The target is deoxycytidylate deaminase from Streptomyces.

Target sequence: MLSFLDVALKQAARSKCRYRVGAVLVKGGRVLAHSSNRYRNAPSVDFRFATFHAEEVLLRRSSPPQGAVVYVARVNRAGEPQMARPCPRCQRALISSGVTLVHYTTAAGRETLSLA

Starting minibinder sequence: SSEEIREKRILLLVFLSALEMAVRQSGGNTEYALEFVDLIKNAIMAVKRGDVEAAERYLEEARKAFEKSPEEDKDFAEFLLSELESLIEMKKNQ

Computed backbone of the complex, before any changes:
């Protein structure tokens, strides 16, 4: 089953920047937005509703978190995952904006950070 | 809408956070990048509180800090500046 972090990884891989980043924003089990740091031709955040929100709601054991949930991925030029954990200052800013959970890539795998 | 603005703020914060992490891991001189990151973060928080004038001043300062960036960081920094400018314009038109 495709996770929202897998979506973020695919978005990161589309970037042509030195630092390749993809993100998915979810609330109530629905994808609100997804984007990559692509600047060519279209600097704005690319929003679309994806079919993934049904998959997240239907996952066993899951119920939708109450706040906004972030999935952030970073990859190197070879497409290998890299560390994307927010720093403490960025964590505080995300909390103030209503984010309660962050799933992020590391070089070794995938980790989750609760901001509650 | 106000919800679109909030969503864009969150995504911009996430991309900013990823840049900060990547710069800190680079092993090079990071002072210009941390100044740039702080200015963008301050602008985002100014948008959140409705202070468009402060957000515009922070954006202007971030552009000056960007001029100090090495060429290899320019594409991502330009992306962030463009997204911040768009966010401020959305707030102004609310």
């Amino acid at each position: 089953m495709l996770s929202f972090l897998d979506v973020a990884l695919k978005q990161a891989a589309r970037s042509k920047c030195r630092y390749r980043v993809g993100a998915v924003l979810v609330k109530g089990g629905r994808v609100l937005a997804h984007s990559s740091n692509r600047y060519r031709n279209a600097p704005s955040v690319d929003f679309r509703f994806a079919t993934f929100h049904a998959e997240e709601v239907l996952l066993r054991r899951s119920s939708p978190p109450q706040g906004a949930v972030v999935y952030v991925a970073r990859v190197n030029r070879a497409g290998e995952p890299q560390m994307a954990r927010p720093c403490p200052r960025c964590q505080r800013a995300l909390i103030s904006s209503g984010v309660t959970l962050v799933h992020y890539t590391t070089a070794a795998g995938r980790e989750t950070l609760s901001l509650a | 809408s106000s919800e679109e603005i909030r969503e864009k703020r969150i995504l911009l914060l996430v991309f900013l956070s990823a840049l900060e992490m990547a710069v800190r891991q680079s092993g090079g001189n990071t002072e210009y990048a941390l100044e740039f990151v702080d200015l963008i973060k301050n602008a985002i928080m100014a948008v959140k509180r409705g202070d468009v004038e402060a957000a515009e001043r922070y954006l202007e300062e971030a552009r000056k800090a960007f001029e100090k960036s090495p060429e290899e960081d320019k594409d991502f920094a330009e992306f962030l500046l463009s997204e911040l400018e768009s966010l401020i314009e959305m707030k102004k038109n609310q």

All structures were computed rather than measured, so every effect on binding is a prediction.

## Round 1: E7F

In terms of predicted binding, E7F was neither a gain nor a loss. On the binder's first helix, the glutamate had rested against target L25, L32 and F47. Phenylalanine kept the leucines but lost F47, and the starting design remained the parent sequence.

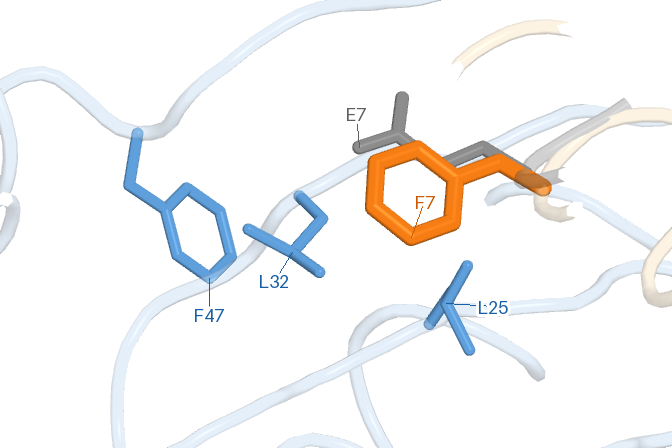
E7F, with the old side chain in gray, the new one in orange, and target L25, L32 and F47 in blue. Throughout, dashed lines are the polar contacts of just the one model drawn; the text counts only contacts that most of the models share.

## Round 2: L11P

L11P severely weakened predicted binding. The leucine had only grazed the target around A23, L25 and A33, yet the variant could not be placed on the target reliably. Proline lacks the backbone amide hydrogen that a helix relies on, so it probably disrupted helix 1.

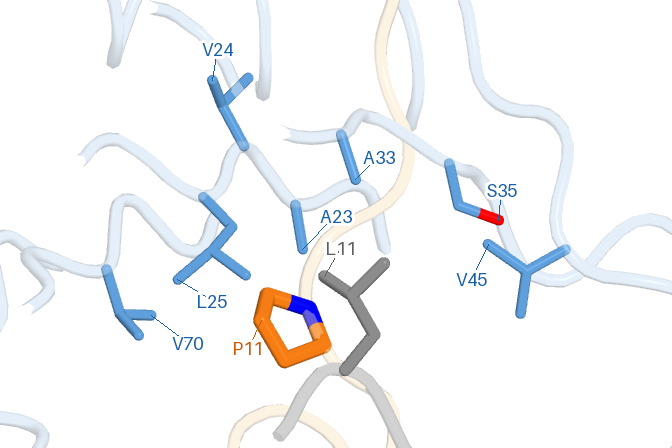
L11P overlaid on the parent's pose, near target A23, L25, A33 and S35.

## Round 3: S26P/F76V

Next to the parent sequence, the S26P/F76V variant was predicted to bind far worse. On helix 4, valine kept the phenylalanine's contact with target Y19 but lost V21 and N37. On helix 1, proline gave up the serine's faint contact with target Y19, and binder Q25 lost its hydrogen bond to target R74. Either substitution could have been responsible.

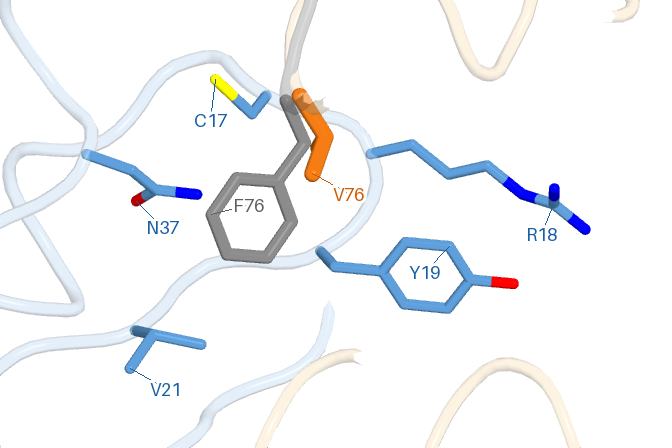
F76V beside target Y19, V21 and N37.

## Round 4: L11M/Q25E

The calculations indicated that L11M/Q25E favored complex formation. Where leucine had made only glancing contact, the flexible methionine settled against target A23, L25, A33 and H34. Farther along helix 1, glutamate turned a hydrogen bond with target R74 into a salt bridge, although binder E20 lost its own bridge to target R89. Both closer packing and charge pairing may have helped, and the pair entered the parent sequence together.

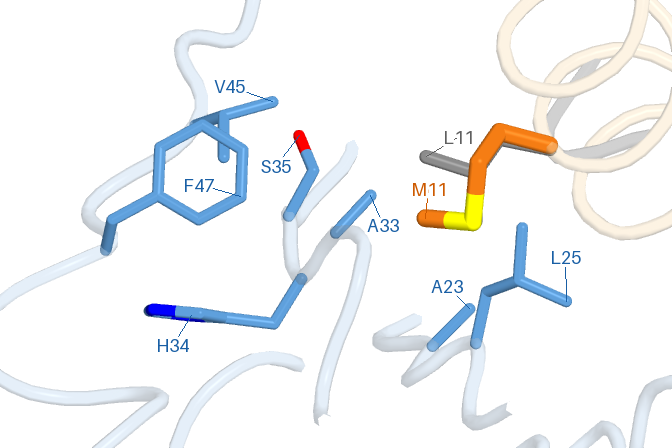
L11M among target A23, L25, A33 and H34.

## Round 5: L13R

For predicted binding, L13R was a large step backward. The helix 1 leucine had lain against A93 and L94 on a target helix. Arginine reached target C90 and A93 but lost L94 and brought its positive charge near target R89, probably adding repulsion to the loss of a hydrophobic fit.

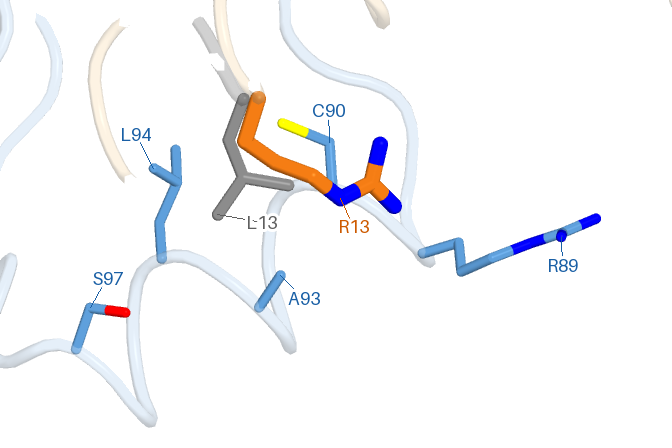
L13R near target R89, C90, A93 and L94.

## Round 6: L19F

L19F strengthened modelled binding and was carried forward. The contacts did not explain why: the helix 1 leucine had leaned on target Y19 and V21, whereas phenylalanine found no consistent partner, and binder V23 also lost touch with target Y19.

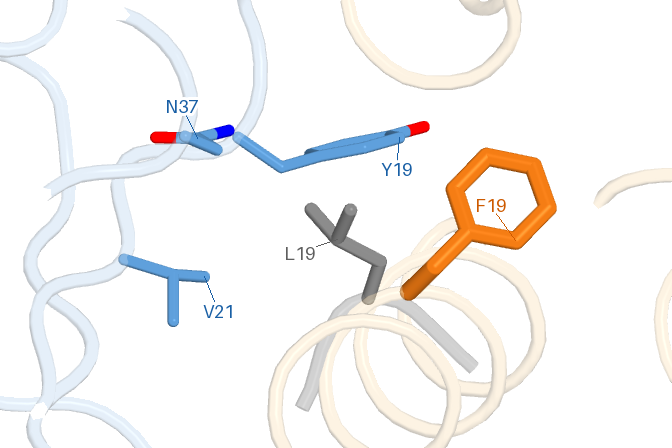
L19F with target Y19, V21 and N37.

## Round 7: S17N

Compared with the parent sequence, now L11M/L19F/Q25E, the S17N variant was expected to bind worse. Asparagine kept this helix 1 position against target P86 and C90 and added hydrogen bonds to the backbone of R85 and C87. However, binder E20 parted from target C87, and binder A22 from target R74, suggesting that the larger side chain shifted the helix.

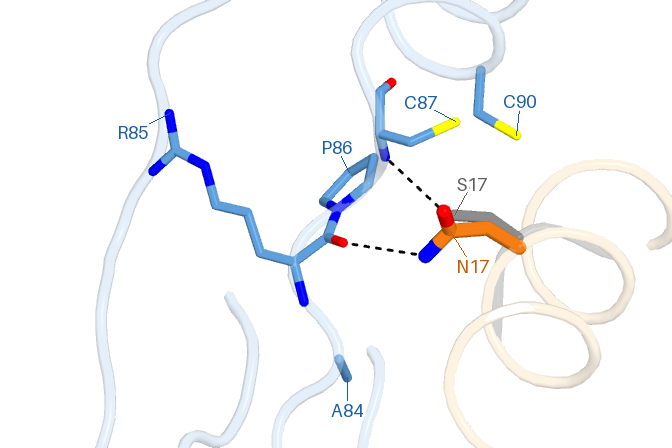
S17N beside target R85, P86, C87 and C90.

## Round 8: S17L/F76T

By calculation, S17L/F76T strongly disfavored complex formation. Leucine met target P86 and C90 as serine had, while threonine retained target Y19 but lost V21 and N37. Crowding at binder position 17 and the missing ring at 76 were both plausible causes.

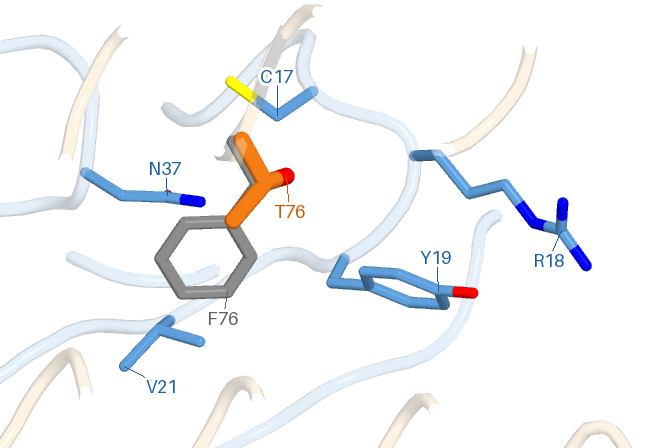
F76T near target Y19, V21 and N37.

## Round 9: A22Y

A22Y was a step backward in predicted binding. The helix 1 alanine had sat against target Y19 and R74, whereas tyrosine lay against R18 and Y19. Binder E72 lost its salt bridge to target R18, and binder D73 its hydrogen bond to target Y19, as though the ring had intruded between helix 4 and that loop.

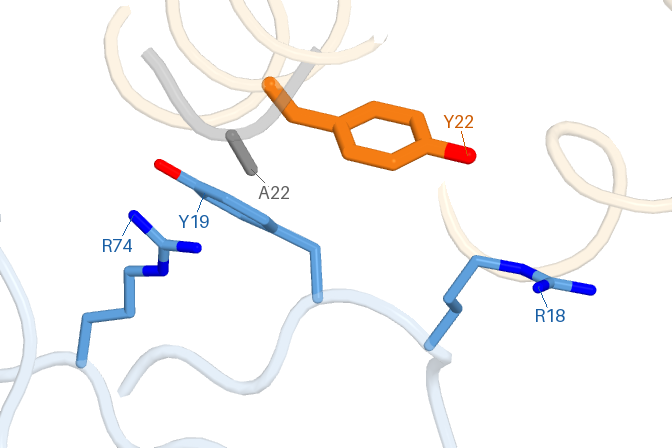
A22Y with target R18, Y19 and R74.

## Round 10: M11Y/K48N

M11Y/K48N weakened computed binding. Tyrosine hydrogen-bonded to target S35 but abandoned the methionine's patch of A23, L25, A33 and H34. On helix 2, asparagine lost the lysine's contact with target S96. A new salt bridge between binder E3 and target K27 apparently did not compensate, and the cost could not be assigned to either substitution.

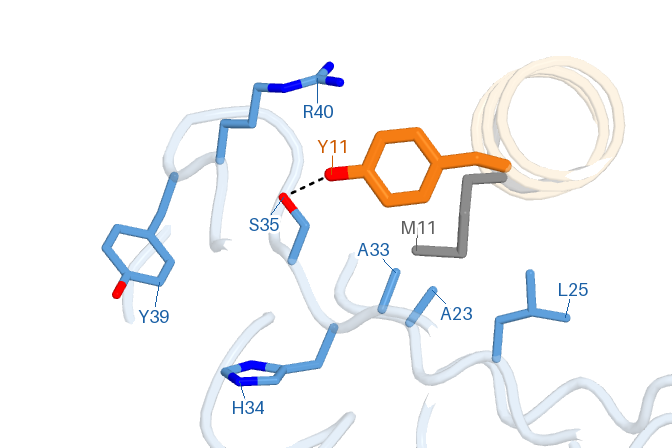
M11Y among target A23, L25, A33, H34 and S35.

## Round 11: F76V

Next to the parent sequence, the F76V variant was predicted to bind worse. Valine touched target C17 and Y19 but fell short of V21 and N37, and binder F15 lost contact with target G22. Tested alone, this substitution suggested that the ring's reach mattered and that its removal had contributed in rounds 3 and 8.

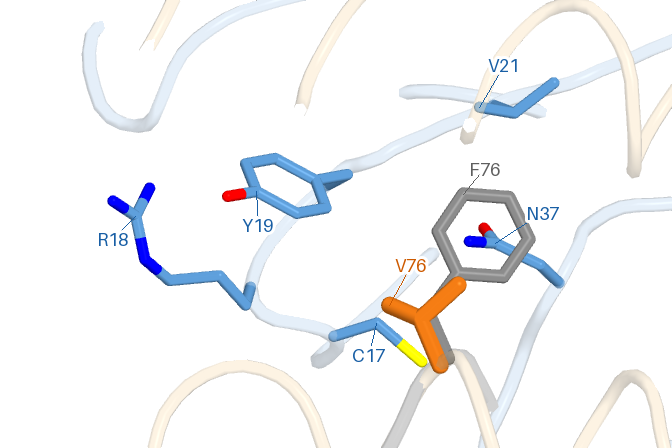
F76V beside target C17, Y19, V21 and N37.

## Round 12: R9K

The calculations indicated that R9K was neutral toward complex formation. At this helix 1 position, both side chains carried a positive charge and merely brushed target S97. The parent sequence kept its arginine.

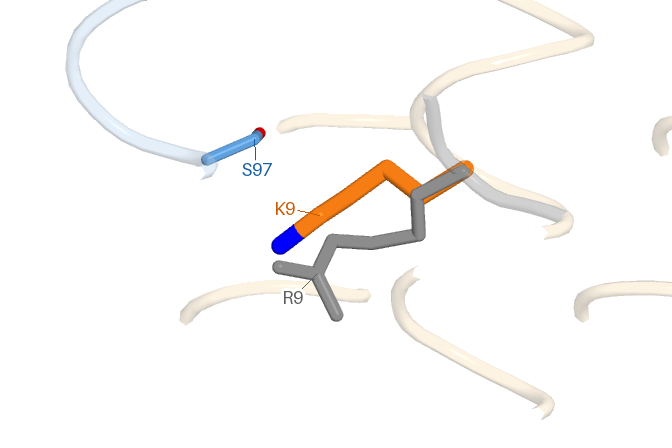
R9K near target S97.

## Round 13: I10Y

In terms of predicted binding, I10Y was a major setback. The helix 1 isoleucine had nestled against target L25, S97 and V99. Tyrosine kept these, reached A68 and hydrogen-bonded to the S97 backbone, while binder K48 lost target S96. The contacts alone hardly explained so large a drop, but the ring may have been too big for the site.

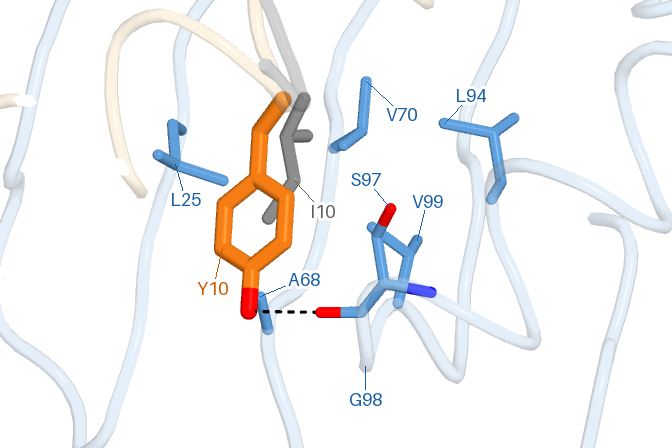
I10Y among target L25, A68, S97 and V99.

## Round 14: A22L

A22L weakened predicted binding. Leucine preserved the alanine's contacts with target Y19 and R74, but binder D73 again lost its hydrogen bond to target Y19. Since tyrosine had broken the same bond, bulk at position 22 was the likely problem.

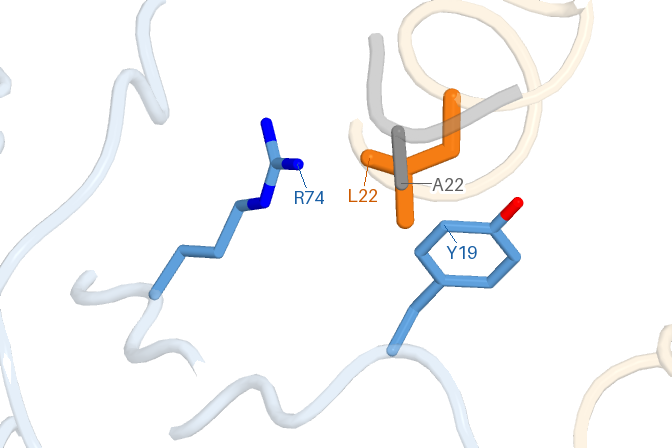
A22L with target Y19 and R74.

## Round 15: E20W

The E20W variant was expected to bind about as well as the parent sequence and was not kept. Tryptophan touched target C87 as glutamate had, although binder S17 slipped away from target P86. This helix 1 position seemed to tolerate both extra size and loss of charge.

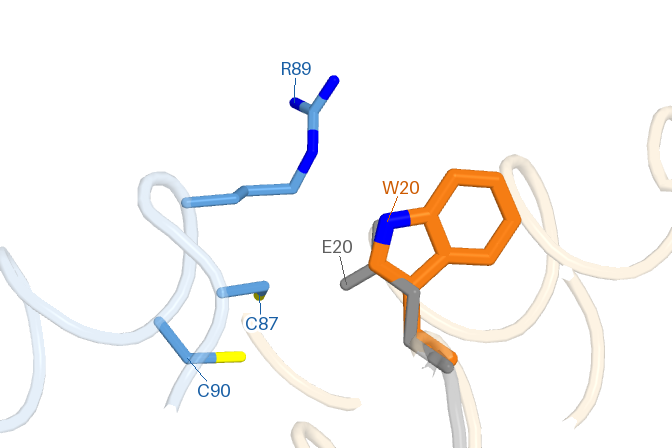
E20W near target C87, R89 and C90.

## Round 16: V14Y/D73M

In the calculations, V14Y/D73M strongly disfavored complex formation. The helix 1 valine had fitted against V70 and V72 on a target strand, and tyrosine extended to P86, L94 and V102 as well, perhaps overfilling a hydrophobic hollow. On helix 4, methionine replaced the hydrogen bond to target Y19 with nonpolar contact, and binder E72 lost its salt bridge to target R18. Neither substitution was tested alone.

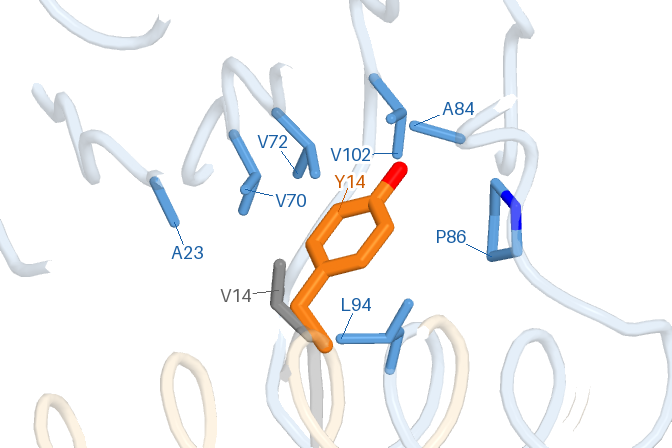
V14Y among target V70, V72, P86, L94 and V102.

## Round 17: M45Q

M45Q was neither a gain nor a loss for modelled binding. The helix 2 methionine had rested on target A93, while glutamine only skimmed A93 and S96, implying that this contact contributed little. Methionine stayed in the parent sequence.

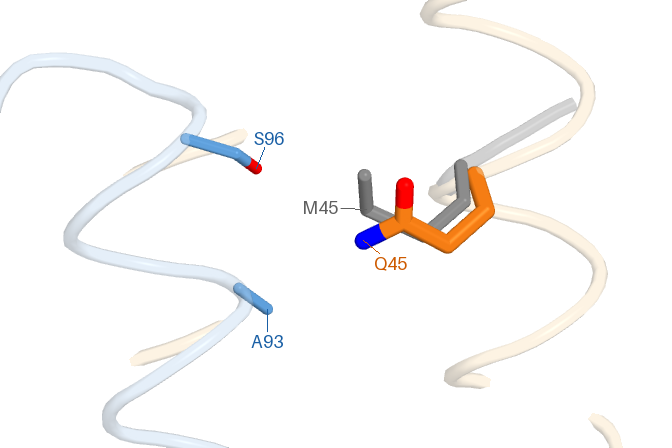
M45Q beside target A93 and S96.

## Round 18: I10Y/E72W

I10Y/E72W greatly weakened predicted binding. Tyrosine repeated its contacts from round 13, and on helix 4, tryptophan lost the glutamate's salt bridge to target R18 without finding a stable partner. I10Y alone had already caused a large drop, so the effect of E72W remained uncertain.

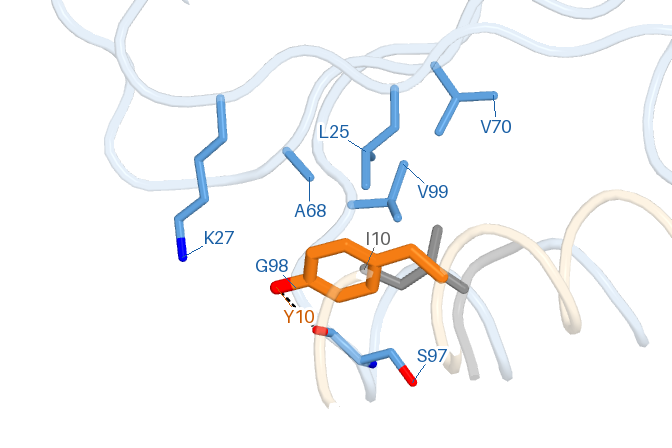
I10Y near target L25, K27, A68, S97 and V99.

## Round 19: K41F

Next to the parent sequence, the K41F variant was predicted to bind better, and it was kept. The helix 2 lysine had pressed against target R89, putting like charges together. Phenylalanine kept that contact and added target A93, probably relieving repulsion while offering the arginine a flat ring to lie against. Binder F79 also gained contact with target S36.

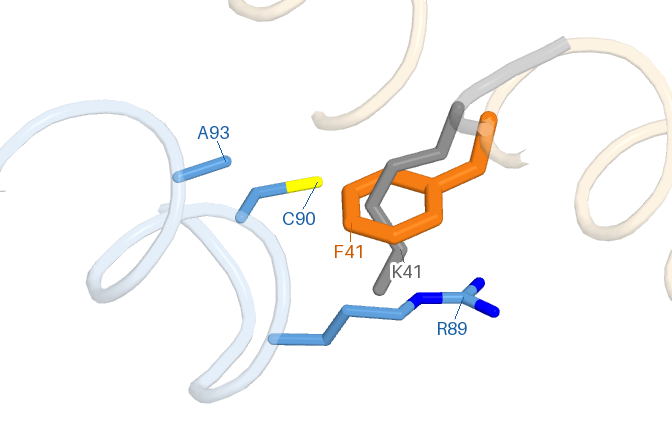
K41F beside target R89, C90 and A93.

## The final design

The best design carried L11M/L19F/Q25E/K41F and was predicted to bind far better than the start. Its interface was modelled with confidence, and here binder F19 did rest against target Y19.

Final sequence: SSEEIREKRIMLLVFLSAFEMAVRESGGNTEYALEFVDLIFNAIMAVKRGDVEAAERYLEEARKAFEKSPEEDKDFAEFLLSELESLIEMKKNQ

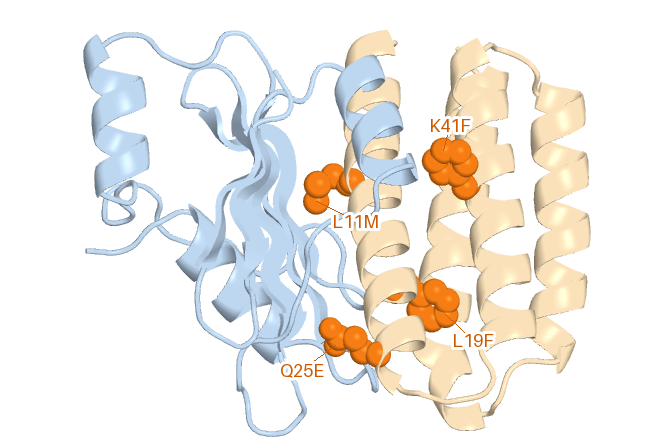
The whole final complex, with the target in pale blue, the binder in pale orange and the side chains that differ from the start as orange spheres.

## What this target wants from a binder

The predictions favored a closely fitted hydrophobic face on binder helix 1, with I10, M11, V14 and F15 lying largely across the target's strands and L13 against target A93 and L94. They preferred small residues at binder positions 17 and 22, and phenylalanine at 19 for unclear reasons. Methionine at 11 and a glutamate at 25, facing target R74, were favored as a pair.

On the other helices, the models preferred phenylalanine at binder position 41, beside target R89, and at 76, spanning target Y19, V21 and N37. Binder positions 7, 9, 20 and 45 each tolerated the substitution tried.

The predictions argued against proline at binder position 11, positive charge near target R89, a small side chain at 76, and extra bulk at 10, 17, 22 and possibly 14. At positions 10 and 17, even new hydrogen bonds came with weaker predicted binding, which suggested that a side chain's fit mattered more there than the bonds it could add.